Substitutions in a minibinder against leukocyte cysteine proteinase inhibitor 1

The target is leukocyte cysteine proteinase inhibitor 1 from Archelosauria. Its binding site spans one side of a helix, the adjoining strands and several loops.

Target sequence: MMTGGLSDTKAATPEIQHIVNQVKPQFESKENRNCAMFVAIAYRTQVVAGTIYFIKVQVSDATYAHLKVFQSLPHENEGPSLVSFQTGKTRDDPLTYF

The binder is a helical protein of 94 residues, with this starting sequence: SNAAKEWFDSLSKEGQREYGAQIFRAVNLRAESILRDGREGKGDIDDLIEEQEILIEVIESFKKMYSSNKEFVEDAEKYLKKFRSMLKELKKMQ

Co-folded model of the target and the binder:
Amino acid sequence: MMTGGLSDTKAATPEIQHIVNQVKPQFESKENRNCAMFVAIAYRTQVVAGTIYFIKVQVSDATYAHLKVFQSLPHENEGPSLVSFQTGKTRDDPLTYF
Amino acid sequence: SNAAKEWFDSLSKEGQREYGAQIFRAVNLRAESILRDGREGKGDIDDLIEEQEILIEVIESFKKMYSSNKEFVEDAEKYLKKFRSMLKELKKMQ
């Protein structure tokens, strides 16, 4: 497995929210639910052949999910892909490697 | 980035309003949770202050990126004012 260091936790940006919006249908399909709220709060990155994003997303008033999202290198012209996720997270649950 | 801005600009005015409402509701709930922890003596106050400062930077970045929508900017400025007031309260707890 190729792994780089995991970045510090960073505040979400409009660009991170855009990644989150693109994988939202994948999350909703796997969770069999529609999310009225799906707002990126914070993220960490890991360099691979591309980038892995670990993103804390608010999915209800008090509940969060952590998403693992892969973005390939730009020349591959592929959108981000939802690799896995964890549900039932709180505001203060840290973003960890998974 | 251009992709995020292009996407937002492609939405109807109602779509932009709904998107903004989603963003601001989420960040506001997080800000209220941070302040509640501070008031209850939960967690490290310096960490809570840092969390609140990061939230303010998040809203500033969204305001800048989506400045084409004046309603979005006005709402962002309202929340920034609120969040800065909450930050002042947290700092009094140090």
């Amino acid at each position: 497995m190729m792994t780089g260091g995991l970045s510090d936790t960073k505040a979400a940006t409009p660009e991170i929210q855009h990644i989150v919006n693109q994988v939202k249908p994948q999350f909703e399909s796997k969770e069999n639910r529609n999310c009225a709220m799906f707002v990126a709060i914070a993220y960490r990155t890991q360099v691979v052949a591309g980038t892995i994003y670990f993103i804390k997303v608010q999915v209800s008033d008090a509940t969060y999910a952590h998403l693992k999202v892969f973005q390939s290198l730009p020349h591959e012209n592929e959108g981000p892909s939802l690799v896995s996720f964890q549900t039932g997270k709180t505001r203060d649950d840290p973003l960890t490697y998974f | 980035s251009n992709a995020a801005k292009e996407w937002f600009d492609s939405l109807s005015k109602e779509g932009q309003r709904e998107y903004g409402a989603q963003i601001f509701r989420a960040v506001n709930l997080r800000a209220e949770s941070i302040l509640r922890d501070g008031r209850e003596g939960k967690g490290d106050i310096d960490d809570l202050i840092e969390e609140q400062e990061i939230l303010i930077e998040v809203i500033e970045s969204f305001k800048k990126m989506y400045s084409s929508n004046k309603e979005f900017v006005e709402d962002a400025e309202k929340y920034l004012k609120k969040f800065r007031s909450m930050l002042k309260e947290l700092k009094k707890m140090q």

Binder helix 1 rests on target P14 and H18. Helix 2 runs across target Q17, M37, V39 and D61 to the loop residue R91, and helix 3 meets target R91, A11 and P14. All structures and binding outcomes described here are predicted by computation, not measured in a laboratory. Each trial alters the parent sequence, meaning the best design so far, and is compared with it.

1. What does D37→Q do in binder helix 2? Result: The design ranks lower, and the parent sequence stays. Binder D37 forms a salt bridge with target R91, whereas the neutral glutamine only grazes target R91 and D92. The backbone hydrogen bond from binder S33 to R91 also disappears, which suggests that the charge pair helps hold this arginine in place.

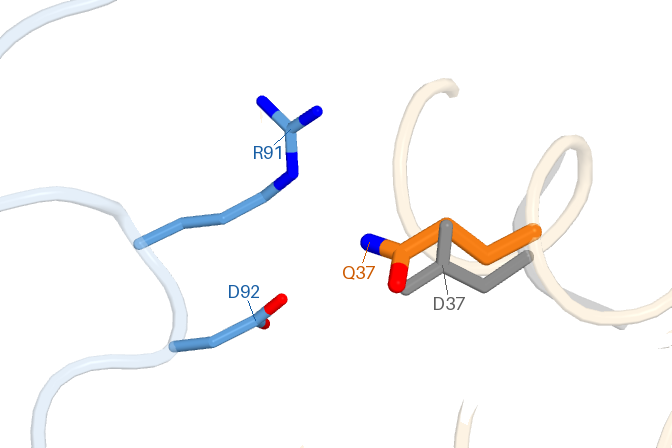
Binder D37→Q near target R91 and D92, with the old side chain in gray, the new one in orange and target residues in blue. In every panel, a dashed line is a polar contact in that particular model; the text counts only contacts that most of the models share.

2. How do D9→E in binder helix 1 and I34→V in helix 2 fare together? Result: The pair is predicted to stabilize the complex, and both enter the parent sequence. Neither acid at position 9 keeps steady contact with the target, and the smaller valine lies against target R91 as the isoleucine does. Binder R30 now reaches target Y64 but also nears the like charge of R91. These mixed changes do not clearly explain the gain, and neither substitution can be credited alone.

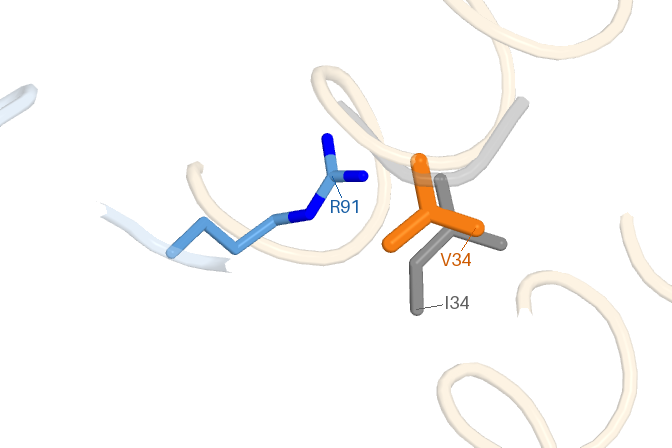
Binder I34→V beside target R91.

3. What follows from the charge reversal E51→K in binder helix 3? Result: The rank is about the same, so E51 stays. The glutamate's salt bridge with target R91 gives way to one between the lysine and target D92. Binder D47 comes near the like charge of D92, binder M65 meets target E15, and binder R30 draws away from target Y64 and the charge of R91. With opposite charges side by side in this loop, one bridge may compensate for the other.

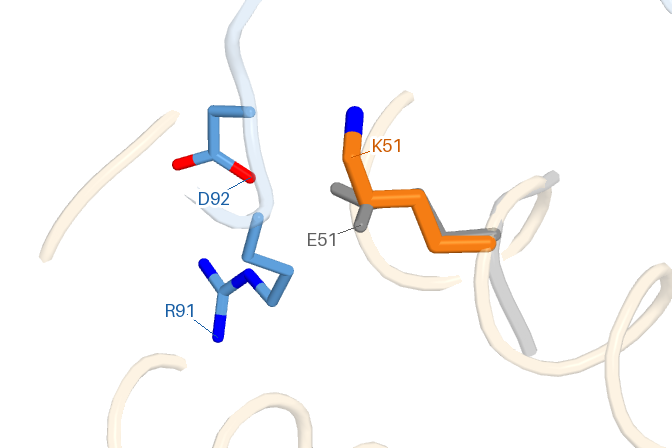
Binder E51→K with target R91 and D92.

4. What happens with A4→N in binder helix 1 plus I23→H in helix 2? Result: This is a far poorer predicted binder, and both substitutions are discarded. In the parent sequence, A4 sits against target P14 and H18, and I23 against target Q17 and V39. The variant cannot be placed reliably on the target, so its contacts are unknown. Polar groups may fit badly where these nonpolar side chains sit, but either substitution could be responsible.

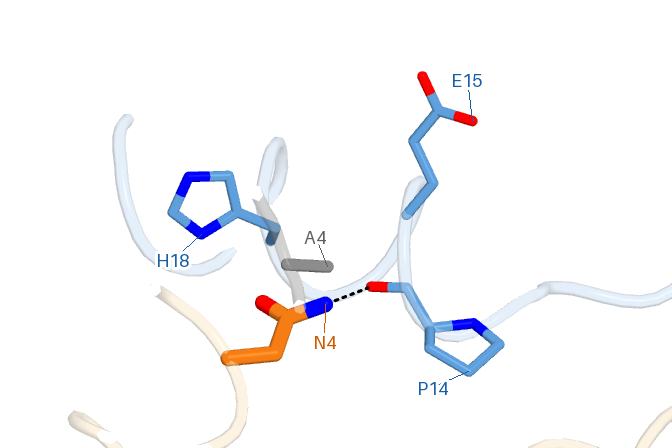
Binder A4→N with target P14, E15 and H18.

5. How does F62→H in binder helix 3 affect the complex? Result: The design ranks higher and becomes the parent sequence. The phenylalanine touches target T13, P14 and Q17, while the smaller, more polar histidine keeps only P14. New hydrogen bonds appear along helix 2: binder Q22 to the backbone of target F38, the backbone of binder A26 to target Q58, and binder R30 to the backbone of target R91. The smaller ring may let the neighbouring helix settle more favorably.

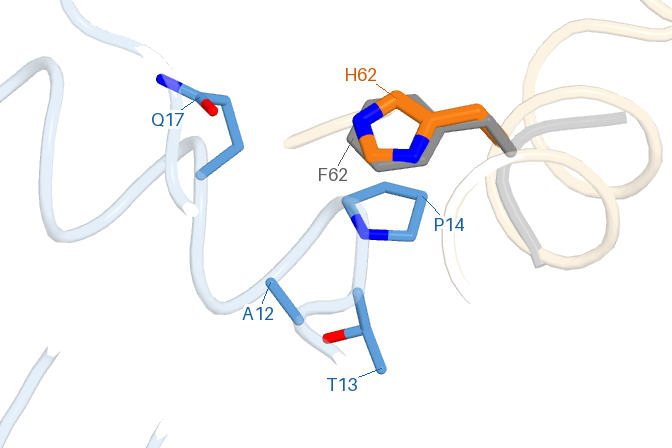
Binder F62→H among target A12, T13, P14 and Q17.

6. Does E57→M in binder helix 3 alter the ranking? Result: It makes little difference and is not kept. Glutamate and methionine both lean on target A11, so this contact does not seem to depend on charge.

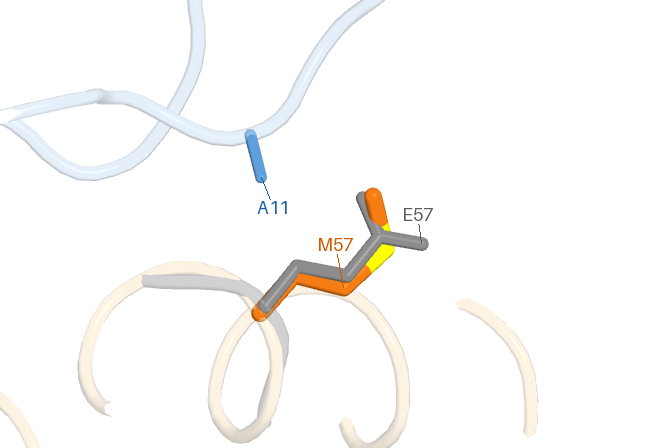
Binder E57→M next to target A11.

7. What is the effect of R30→K in binder helix 2 combined with E51→R in helix 3? Result: The combination is predicted to destabilize the complex greatly and is dropped. Binder K30 still touches target I41 and R91 and adds Y64, but it lacks the arginine's hydrogen bond to the R91 backbone. Binder R51 bridges to target D92 in place of R91, and binder D37 ends up near the like charge of D92. Binder Q22 loses its contact with target M37 and its bond to F38, and binder A26 loses its bond to target Q58. Helix 2 appears to be unseated, though the trial cannot separate the two substitutions.

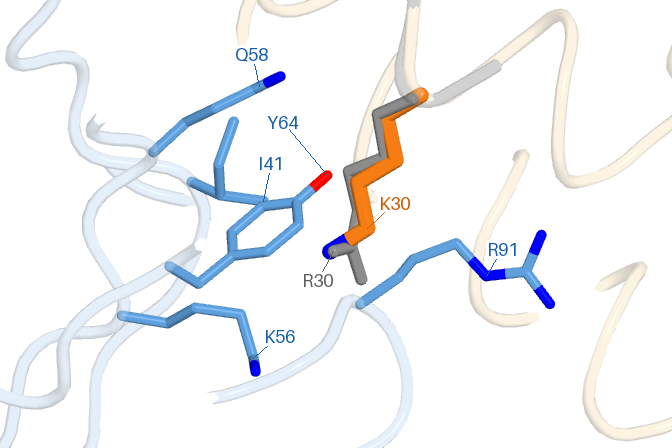
Binder R30→K with target I41, K56, Q58, Y64 and R91.

8. How does the binder respond to R30→A in helix 2? Result: It is a better predicted binder, and A30 joins the parent sequence. The arginine contacts target I41 and R91 and bonds to the R91 backbone, but it also holds a positive charge close to target K56 and R91. Alanine only brushes target Q58, Y64 and R91, and binder V58 gains contact with target I41. Relief from repulsion and crowding probably outweighs the lost hydrogen bond. The lysine of trial 7, by contrast, gives up that bond while remaining long and positive.

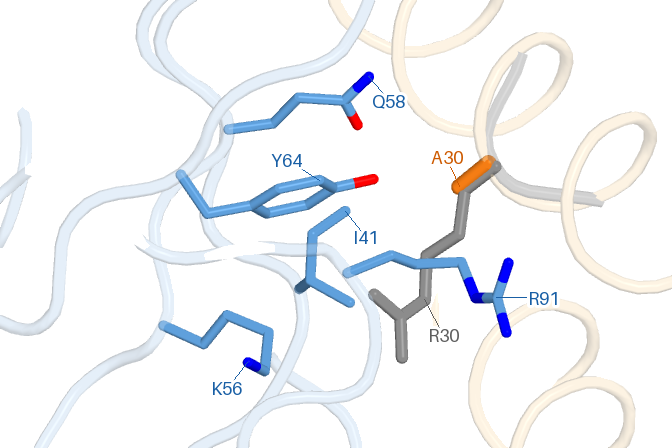
Binder R30→A with target I41, K56, Q58, Y64 and R91.

9. What comes of A4→R in binder helix 1? Result: Predicted stability is essentially unchanged, and A4 remains. The arginine keeps the contacts with target P14 and H18, adding a salt bridge to E15 and a hydrogen bond to H18. However, binder W7 leaves H18, binder L55 leaves target I41, and binder D37 nears the like charge of target D92. The gains and losses plausibly cancel.

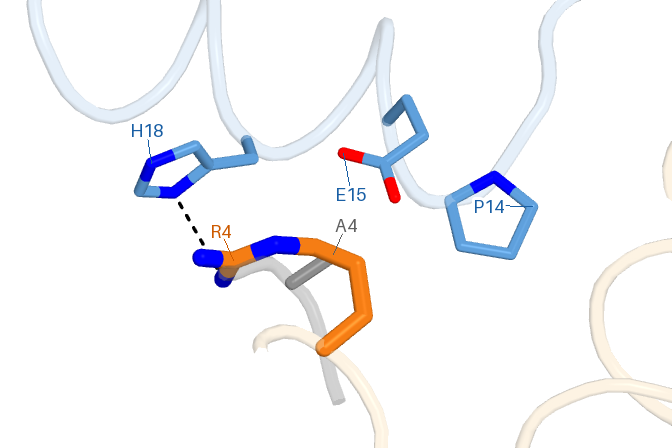
Binder A4→R beside target P14, E15 and H18.

10. What if V34→I restores the starting residue in binder helix 2? Result: The design ranks about level with the parent sequence, which keeps V34. Both side chains rest against target R91, and the extra carbon seems unimportant here. The gain in trial 2 may therefore come from D9→E, or it may depend on the binder residues present at that stage, such as R30.

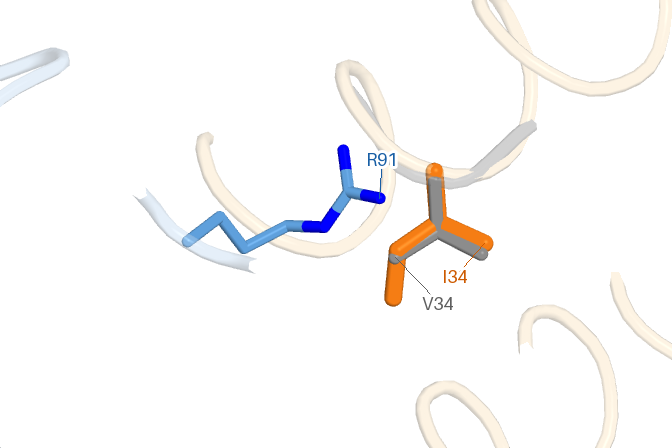
Binder V34→I against target R91.

11. How does V34→I fare alongside A3→S in binder helix 1? Result: The variant is a comparable predicted binder, and neither substitution is retained. Position 34 again meets target R91. Binder A3 lies at the fringe of target H18, and serine likewise only skims E15 and H18. Binder A4 gains a contact and a backbone hydrogen bond with target E15, with no evident benefit.

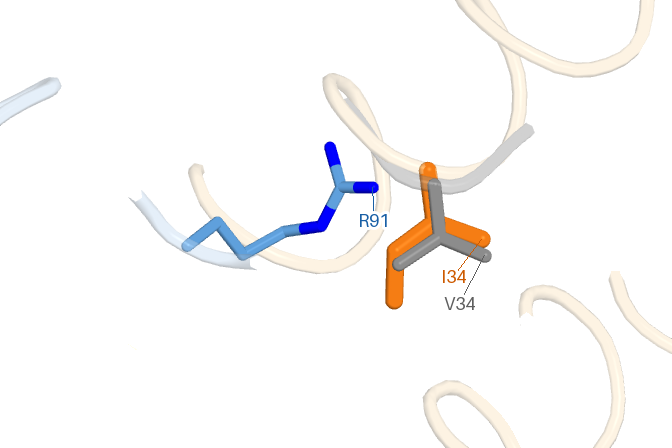
Binder V34→I, one of this trial's two substitutions, with target R91.

12. What does L29→F do in binder helix 2? Result: The rank hardly moves, so L29 stays. Leucine and phenylalanine both lie against target D61. The ring finds no new partner, and an acidic loop residue probably has little to offer a larger hydrophobic group.

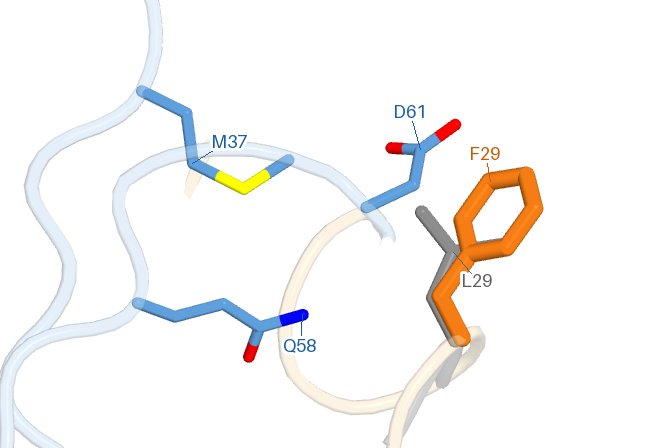
Binder L29→F near target M37, Q58 and D61.

13. Where does I54→M in binder helix 3 place the design? Result: It ranks about the same and is not carried forward. Isoleucine touches target A11, and the longer, flexible methionine also reaches K10 and A42. Binder E51 gains contact with target R91, but binder L55 and V58 both lose target I41. Packing seems to be redistributed with no net gain.

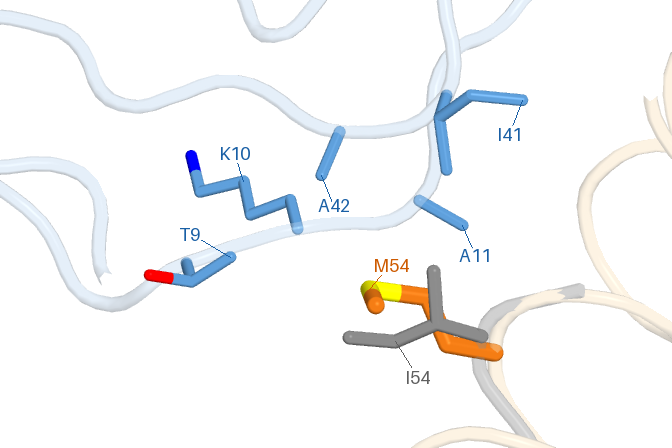
Binder I54→M among target T9, K10, A11, I41 and A42.

14. What is the outcome of E57→D in binder helix 3? Result: The complex is predicted to be about as stable as before, and E57 is kept. The shorter acid nearly loses touch with target A11. Together with trial 6, this suggests that the contact contributes little.

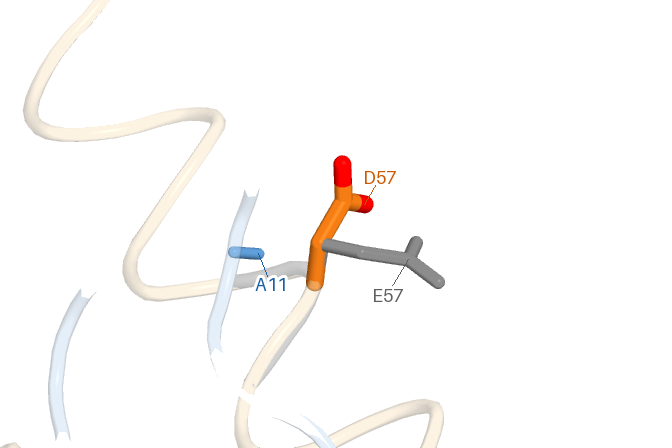
Binder E57→D near target A11.

15. How does E51→D in binder helix 3 compare with the parent sequence? Result: The two rank about equally, and E51 remains. Aspartate preserves the salt bridge to target R91, although binder S33 loses its backbone hydrogen bond to that residue. The same bond is lost in trial 1, so the lower rank there more likely reflects the missing salt bridge from binder D37.

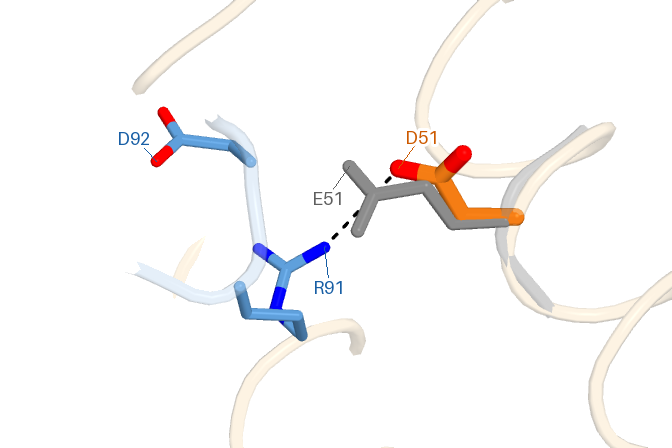
Binder E51→D with target R91 and D92.

16. What changes with Y19→F in binder helix 2? Result: Predicted binding stays much the same, and Y19 is retained. Either ring lies against target Q17, so the tyrosine hydroxyl appears dispensable.

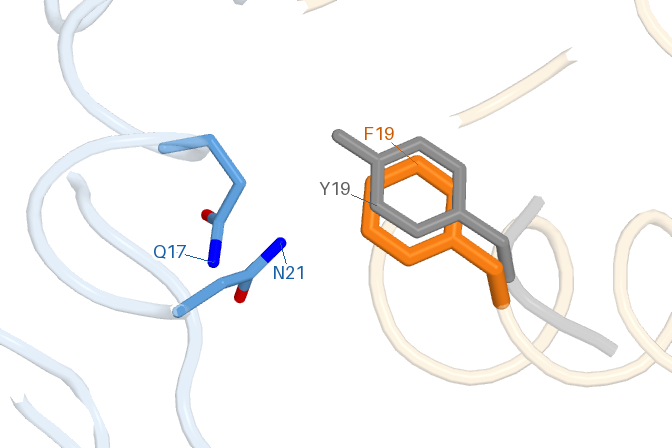
Binder Y19→F beside target Q17 and N21.

The best design is the parent sequence from trial 8, which carries D9→E, R30→A, I34→V and F62→H. It ranks far higher than the starting design, and its interface is predicted with confidence.

Final sequence: SNAAKEWFESLSKEGQREYGAQIFRAVNLAAESVLRDGREGKGDIDDLIEEQEILIEVIESHKKMYSSNKEFVEDAEKYLKKFRSMLKELKKMQ

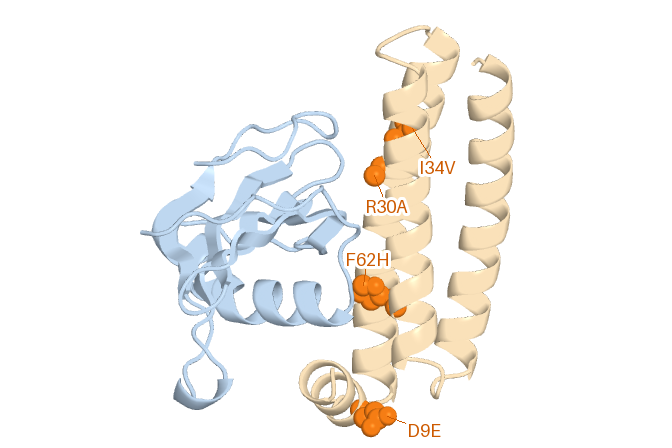
The whole final complex, with the target in pale blue, the binder in pale orange and the side chains that differ from the start as orange spheres.

Around target R91, the predictions favor an acid at binder position 37, supported by hydrogen bonds from S33 and by valine or isoleucine at 34. Binder position 51 is more tolerant, since either acid pairs with target R91 and lysine can pair with D92. At binder position 30, close to target K56 and R91, small neutral alanine is preferred to arginine.

Across the target's strands, the best model uses nonpolar binder I23 and A26 on target V39, and binder L55 and V58 on target I41. Polar links join binder Q22 to target F38, binder A26 to target Q58, and binder R25 to target D61. Target P14 is surrounded by binder A4, H62, M65 and Y66, with histidine favored over phenylalanine at 62. Most of these other positions are not varied alone, so their importance is inferred from their contacts.

The predictions argue against replacing binder D37 with glutamine, and strongly against the pairs A4→N with I23→H and R30→K with E51→R. The single substitutions tried at binder positions 4, 19, 29, 54 and 57 bring no predicted advantage, even when they add contacts, so a new contact should be weighed against what it displaces elsewhere.